# Interface mutations in a nanobody designed against a sesame protein

The target was the Bet v I/Major latex protein domain-containing protein from *Sesamum*.

Target sequence: MEGVVSREIEVKVSASETWKAYGSLLLAQIGVDAFPDKYSGFKVLQGDGYAGTIIQVFFAPGVEGPPSYKEEFLVVDDVKRVKVGKFIEGGVLEQGFKSYVVTLEAIEKEGKKNECIMKGSIE

Starting nanobody (VHH), numbered sequentially along the chain: EVQLLESGGGEVQPGGSLRLSCAASGFTFSSSIMSWYRQAPGKQREWVSTIYASGLAFYAESVKGRFTISRDNAKNTLYLQMSSLRAEDTAVYYCARIQNGFFPGYYDEEDIVWGQGTLVTVKP

Predicted structure:
């Protein structure tokens, strides 16, 4: 089964400021902060936050299924403000998915430089 | 039961400073996402700033560079240090706890728990 699911949301922070956090390793910390019932932490297995970086994200106690997943960053483009990550081990891959690729993008709003559009896609 | 009690509001001259505090109870403060909002007379409540459990902070453009959000997890207290205050900063300021707050400045109302508010008045 092939498919892409995407969502856009407007945020009250500029694309530049949003990307400083969401385009870096801080994204994983933000996710853990935002969803503490789902995630308990993460660690960097290799890399500095650019392409080739591998992180391991741990699920919270009581979450059923695999204890963690590993993700490799395929693209981190500071000019276009696009990050692409691919699950390489654990998580949904142990639950029947052949591939799971997540794209995150911060897009400037025309006419509103102090806001942006955050777009997330899953394939 | 979540409780949020703001303090530190008052009158101040333009260019002056105030520090707001919010005493929190009824939840695990150290792992929480906390925000400040404000509401000027006759206007809708607007987002001011958010601080994540990690200490990462975001600010609305109108206050960036002048306001600093911080937290003291040992005291279960959220702060907003306001400087270079202007007449347009006059508002009731609300402490808020955010659940499921992945995106800065965009939070569903069902995910927000509000404090009682504290009035800040910047004299003309």
């Amino acid at each position: 089964m092939e498919g892409v699911v995407s969502r856009e949301i407007e945020v009250k922070v500029s694309a530049s400021e949003t990307w400083k956090a969401y385009g870096s390793l801080l994204l994983a910390q933000i996710g853990v902060d935002a969803f503490p019932d789902k995630y308990s932490g993460f660690k960097v297995l290799q890399g500095d936050g650019y392409a080739g970086t591998i992180i391991q994200v741990f699920f919270a106690p009581g979450v059923e299924g695999p204890p963690s997943y590993k993700e490799e960053f395929l693209v981190v483009d500071d000019v276009k403000r696009v990050k692409v990550g691919k699950f390489i081990e654990g998580g949904v891959l142990e639950q029947g998915f052949k591939s799971y690729v997540v794209t995150l993008e911060a897009i400037e709003k025309e006419g509103k430089k102090n806001e942006c559009i955050m777009k997330g896609s899953i394939e | 039961e979540v409780q949020l009690l703001e303090s530190g509001g008052g009158e101040v001259q333009p260019g002056g400073s105030l520090r707001l505090s919010c005493a929190a109870s009824g939840f695990t403060f150290s792992s929480s996402i906390m925000s400040w909002y404000r509401q000027a007379p006759g206007k809708q409540r607007e987002w001011v700033s958010t601080i994540y459990a990690s200490g990462l902070a975001f600010y609305a453009e109108s206050v960036k560079g002048r306001f600093t959000i911080s937290r003291d997890n040992a005291k279960n207290t959220l702060y907003l240090q306001m400087s270079s205050l202007r007449a347009e900063d006059t508002a009731v300021y609300y402490c808020a706890r955010i659940q499921n707050g992945f995106f800065p400045g965009y939070y569903d109302e069902e995910d927000i728990v509000w404090g009682q508010g504290t009035l800040v008045t910047v004299k003309p």

All structures and effects on binding described here came from computation, and none was measured.

## 1. Phe102 to Ile

Changing Phe102 to Ile in the binder's CDR3 gave a predicted loss against the starting design, which remained the baseline. Phe102 had nestled among target Tyr22, Leu27, Ile30, Gly31, Ala34 and Phe35, with a backbone hydrogen bond to Tyr22. The variant could not be placed reliably. Isoleucine is hydrophobic too, but probably too short to fill the same space.

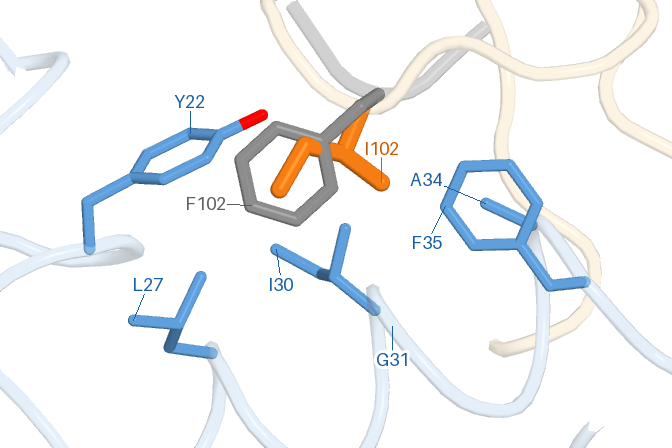
Phe102 to Ile, with the old side chain in gray, the new one in orange, and target Tyr22, Leu27, Ile30 and Phe35 among the residues in blue. Dashes in these pictures mark polar contacts in a single prediction; the text goes by what most predictions agree on, which may be fewer bonds.

## 2. Phe102 to Leu and Phe103 to Ile

The paired CDR3 mutations Phe102 to Leu and Phe103 to Ile came out behind in the prediction. While Phe102 had faced mainly helical residues, Phe103 had rested on target strand residues Ile9, Val11 and Met118. No dependable arrangement emerged for the variant. The smaller aliphatic side chains may have underfilled this nonpolar region, though their separate effects were unresolved.

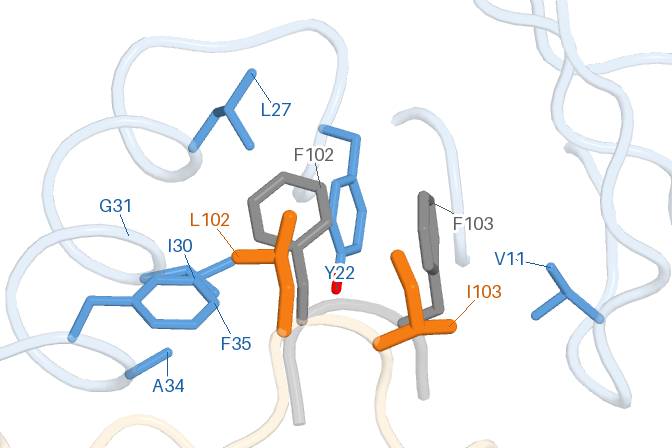
Phe102 to Leu and Phe103 to Ile, with target residues including Val11, Tyr22, Ile30 and Phe35.

## 3. Pro104 to Ser

The predicted effect of Pro104 to Ser, also in CDR3, was negative. The proline had lain against target Val13 and Tyr22, whereas the serine variant's position was uncertain. A polar, more flexible residue plausibly sacrificed both nonpolar contact and proline's restraint on the loop.

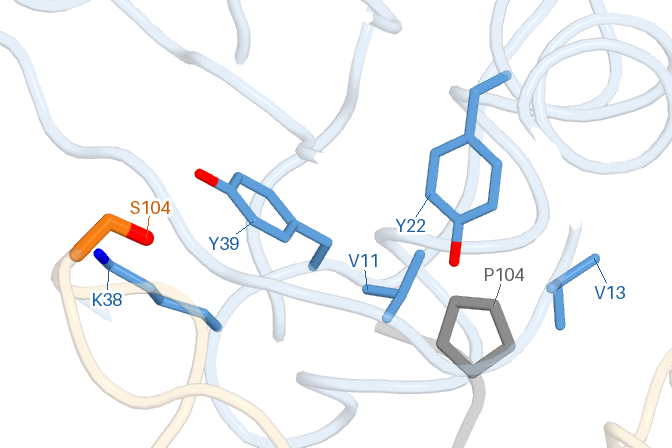
Pro104 to Ser, overlaid on the baseline pose, with target residues including Val11, Val13 and Tyr22.

## 4. Pro104 to Phe

Mutating Pro104 to Phe made the nanobody less likely to bind, by the model. No trustworthy structure showed whether the new ring still reached target Val13 and Tyr22. Since both a small polar residue and a large hydrophobic one fell behind, proline's compact shape and backbone constraint seemed to matter more than hydrophobicity alone.

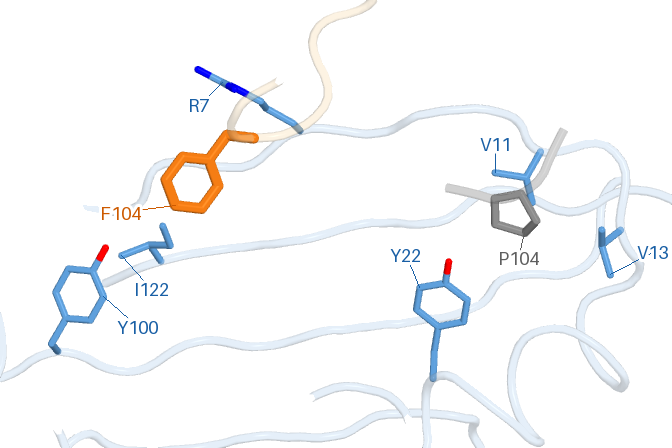
Pro104 to Phe, overlaid on the baseline pose, with target residues including Val11, Val13, Tyr22 and Ile122.

## 5. Gly101 to Ile

Gly101 to Ile in CDR3 produced a predicted loss, leaving the starting design as the baseline. The glycine had only grazed target Ala34, and the variant had no reliable placement, so contacts did not explain the result. A branched side chain may have restricted the loop beside binder Phe102.

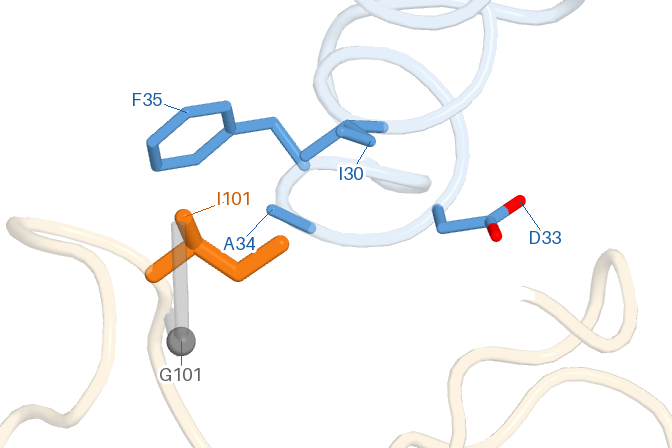
Gly101 to Ile, overlaid on the baseline pose, with target Ile30, Asp33, Ala34 and Phe35.

## 6. Ser31 to Tyr and Ala53 to Ser

With Ser31 to Tyr in CDR1 and Ala53 to Ser in CDR2, the modelled interface improved, and both mutations entered the baseline. Binder position 31 made only marginal contact with target Asp33 before and after. Ser53 kept alanine's backbone hydrogen bond to that aspartate and added a side-chain bond, a natural pairing of hydroxyl and carboxylate.

Elsewhere, binder Tyr52 gained a hydrogen bond to target Tyr22, and binder Tyr106 reached target Glu10 and Val11. The serine offered a plausible explanation, but neither mutation was tested alone.

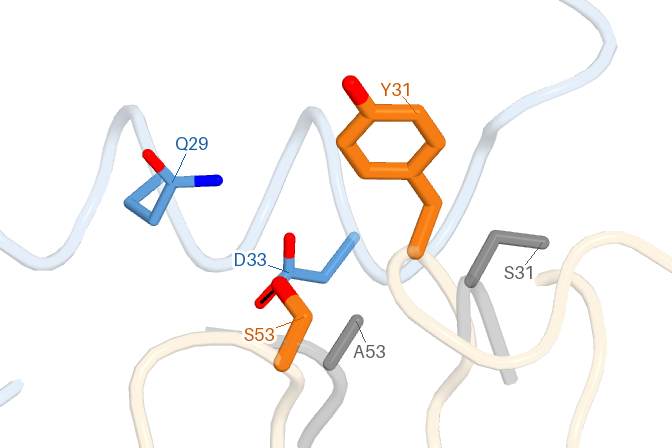
Ser31 to Tyr and Ala53 to Ser, with target Gln29 and Asp33.

## 7. Asn100 to Ser

Asn100 to Ser in CDR3 came out far behind the new baseline in the prediction and was dropped. The asparagine had leaned on target Phe35, and the variant could not be positioned with confidence. That contact alone hardly explained so large a loss; asparagine may also have supported the loop's shape.

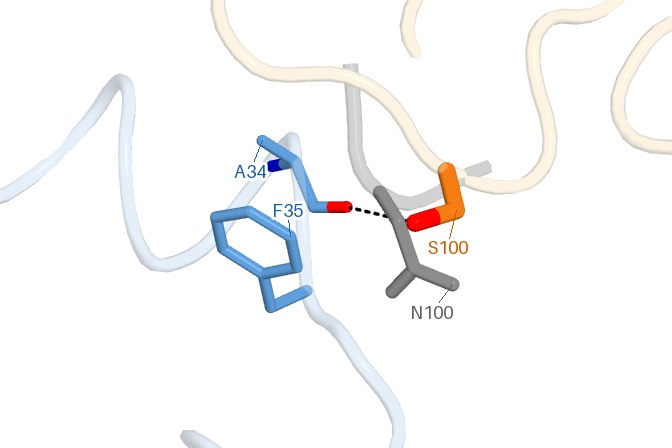
Asn100 to Ser, with target Ala34 and Phe35.

## 8. Ile33 to Val

Shortening the binder's Ile33 to Val in CDR1 brought a predicted gain and was carried forward. Both residues sat against target Asp33 and Ala34. The differences lay nearby, where binder Ser53 gained a hydrogen bond to target Gln29 and binder Leu56 met target Ala21. Removing a little bulk perhaps let CDR2 settle more closely on the target's helices.

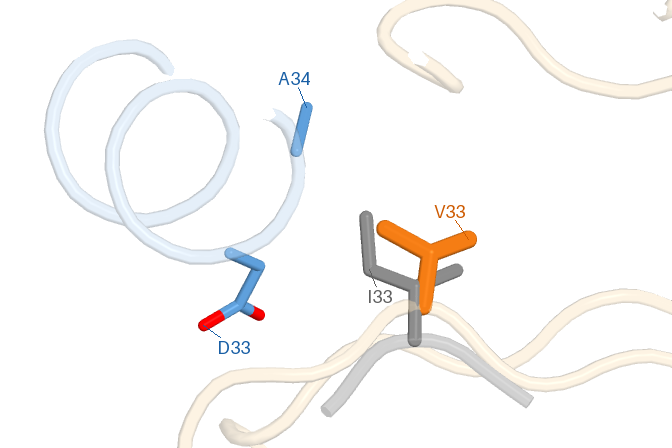
Binder Ile33 to Val, with target Asp33 and Ala34.

## 9. Leu56 to Phe

Leu56 to Phe in CDR2 made the design more likely to bind, by the model, and this variant became the baseline. Leucine had touched target Ala21, Leu26 and Ile30; phenylalanine kept Ala21 and Leu26 and exchanged Ile30 for Lys20. Binder Phe58 traded target Glu17 for Thr18, while binder Tyr52 lost contact with target Asp33. The broad ring probably covered this helical surface better, possibly including the aliphatic part of the lysine.

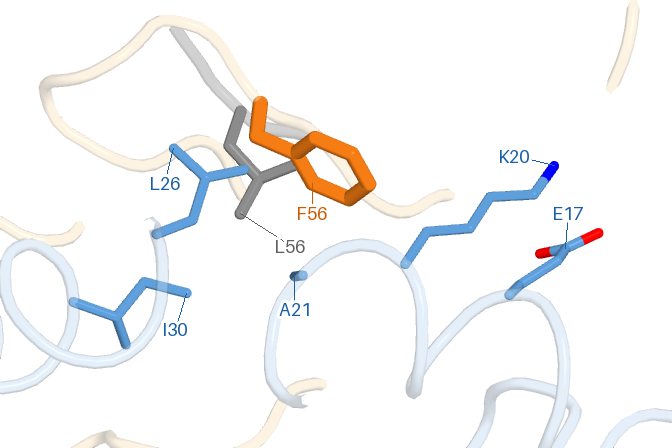
Leu56 to Phe, with target Glu17, Lys20, Ala21, Leu26 and Ile30.

## 10. Tyr52 to Asn

The predicted effect of Tyr52 to Asn in CDR2 was strongly negative, so tyrosine was retained. It had hydrogen-bonded to target Tyr22 while resting on Ile30. The variant's contacts were too uncertain to assign. Asparagine can also form hydrogen bonds, but presumably lacked the reach and nonpolar surface to serve both roles.

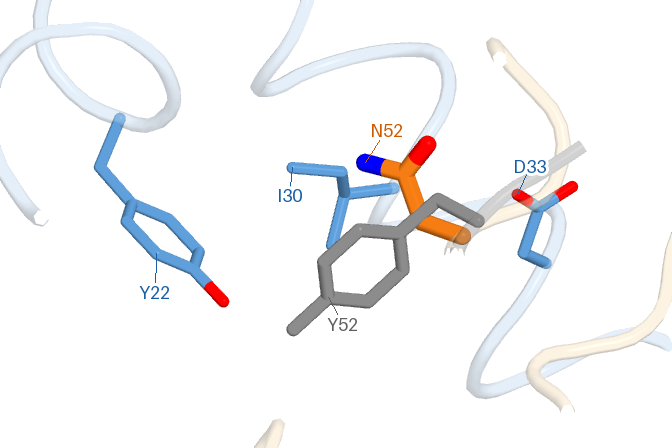
Tyr52 to Asn, overlaid on the baseline pose, with target Tyr22, Ile30 and Asp33.

## 11. Tyr52 to Trp and Gly105 to Trp

When Tyr52 to Trp was combined with Gly105 to Trp in CDR3, the modelled interface deteriorated sharply, and neither was kept. Trp52 touched target Ile30 and Asp33 but lacked the hydrogen bond to Tyr22. Trp105 lay against target Val11 and Lys12, without glycine's backbone hydrogen bond to Lys12.

Binder Phe58 regained target Glu17, but binder Pro104 lost its contacts with target Val11, Val13 and Tyr22. The added bulk appeared to displace part of CDR3, although the loss could not be assigned to either mutation alone.

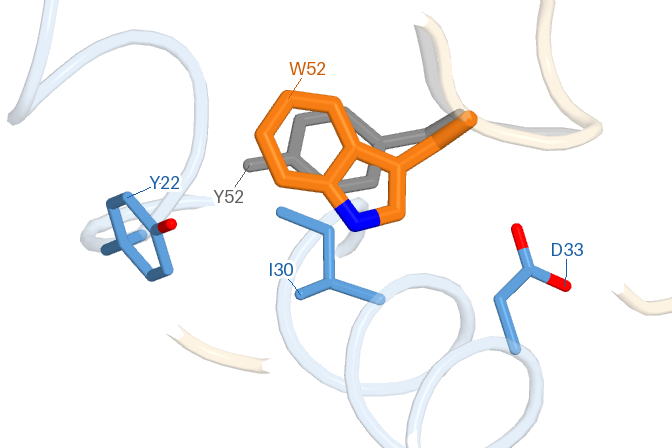
Tyr52 to Trp, with target Tyr22, Ile30 and Asp33.

## 12. Val33 to His and Phe102 to Tyr

Together, Val33 to His and Phe102 to Tyr caused a large predicted loss, and the baseline stood. The valine had adjoined target Asp33 and Ala34, and the phenylalanine had occupied the pocket around target Leu27, Ile30 and Phe35. No convincing complex was obtained. Both replacements added size and polarity at apparently snug sites, and either or both could have been responsible.

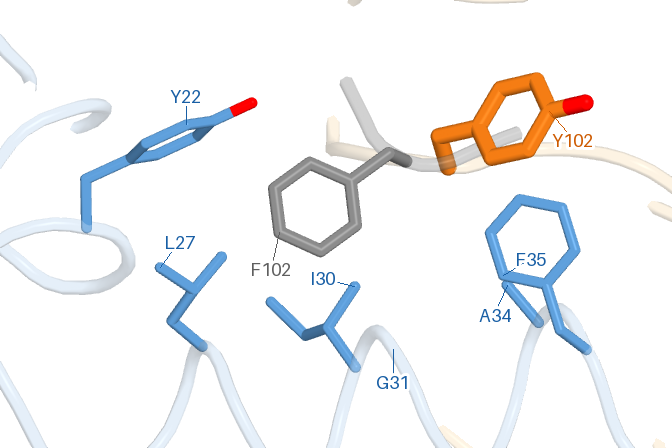
Phe102 to Tyr, with target Tyr22, Leu27, Ile30, Gly31, Ala34 and Phe35.

## 13. Ser53 to Tyr

Ser53 to Tyr left the nanobody much less likely to bind, by the model, and was not adopted. Tyrosine rested on target Asp33 and kept the backbone hydrogen bond, but lost serine's side-chain bonds to Gln29 and Asp33. Binder Tyr52 and Ser54 picked up contacts with that aspartate, whereas binder Tyr31, Phe56 and Phe58 parted from target Val32, Lys20 and Thr18, respectively. The site seemed to favor a hydroxyl held close to the backbone.

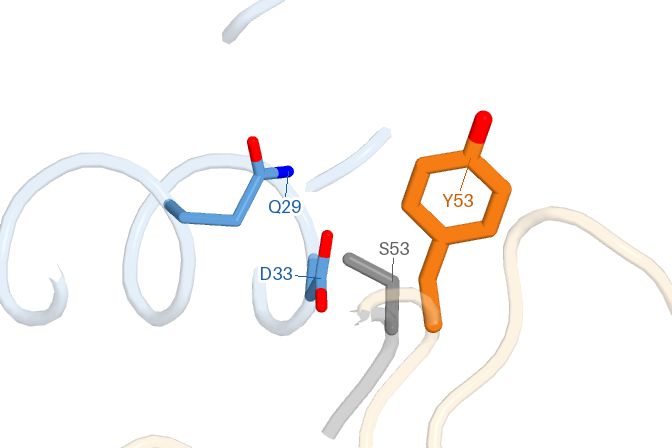
Ser53 to Tyr, with target Gln29 and Asp33.

## 14. Phe56 to Met

Phe56 to Met came out behind in the prediction, so phenylalanine stayed. Methionine kept contact with target Ala21 but not with Lys20 or Leu26. Binder Tyr31 also lost target Val32, and binder Phe58 lost target Thr18. Taken with the leucine comparison, this suggested that a flat ring suited the patch better than an aliphatic chain.

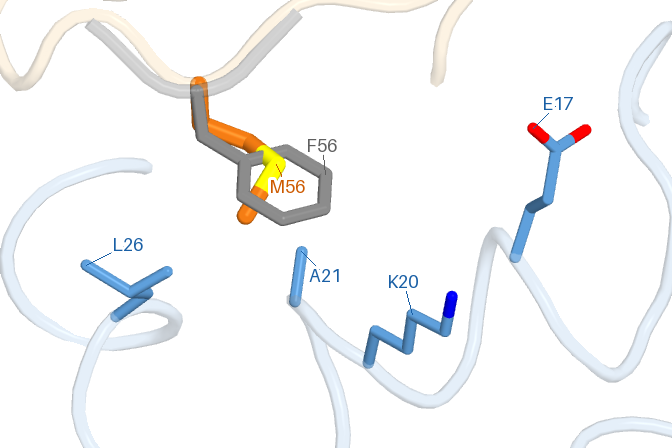
Phe56 to Met, with target Glu17, Lys20, Ala21 and Leu26.

## 15. Tyr106 to Leu

The predicted effect of Tyr106 to Leu in CDR3 was roughly neutral, and the baseline was unchanged. Leucine kept contact with target Glu10 and Val11 and exchanged Lys12 for Ile9. Binder Tyr31, Trp47 and Phe102 lost target Val32, Lys12 and Ala34, respectively, without an evident net cost. This strand surface apparently did not require an aromatic partner.

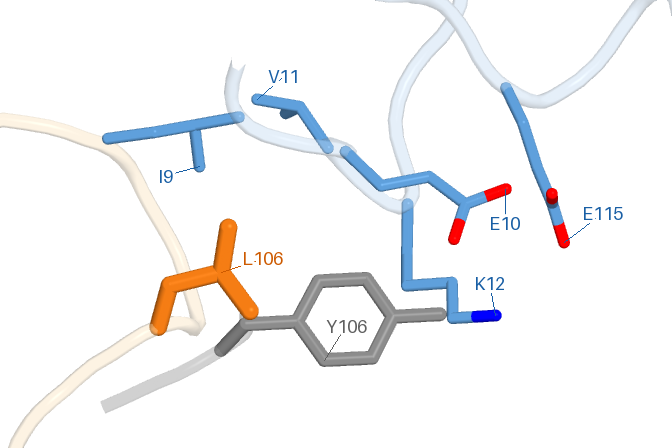
Tyr106 to Leu, with target Ile9, Glu10, Val11, Lys12 and Glu115.

## The best design and the target's preferences

The best design, from trial 9, combined Ser31 to Tyr, Ile33 to Val, Ala53 to Ser and Leu56 to Phe. It came out far ahead of the start in the prediction, with an interface modelled at moderate confidence.

Final sequence: EVQLLESGGGEVQPGGSLRLSCAASGFTFSYSVMSWYRQAPGKQREWVSTIYSSGFAFYAESVKGRFTISRDNAKNTLYLQMSSLRAEDTAVYYCARIQNGFFPGYYDEEDIVWGQGTLVTVKP

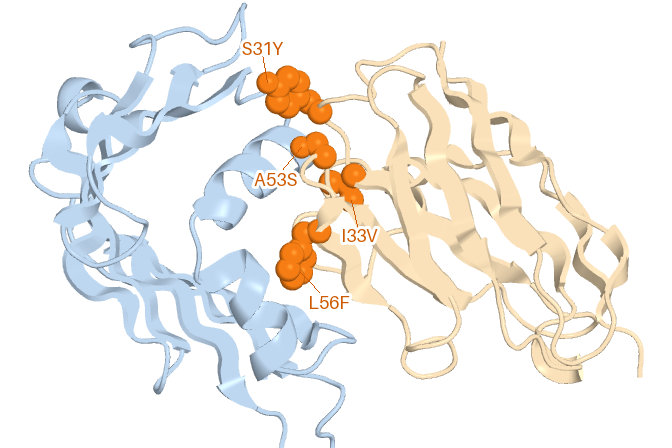
The whole final complex, with the target in pale blue, the binder in pale orange and the side chains that differ from the start as orange spheres.

The predictions favored a CDR3 that presented Phe102 and Phe103 to the nonpolar region around target Tyr22, with Asn100, Gly101 and Pro104 probably shaping the loop. Position 106 accepted tyrosine or leucine. In CDR2, they favored Tyr52 for packing and hydrogen bonding, a small hydroxyl side chain at 53 for target Gln29 and Asp33, and an aromatic ring at 56. In CDR1, compact valine was preferred at 33. Binder Trp47, Phe58 and Glu61 also contacted the target, and Lys64 formed a salt bridge with target Glu17, but these positions were not varied.

The predictions argued against isoleucine at 101 or 102, replacing Pro104, shortening Tyr52 or Asn100, tyrosine at 53 and methionine at 56. Extra bulk at 52 and 105, and larger polar residues at 33 and 102, were also disfavored, although only in paired mutations.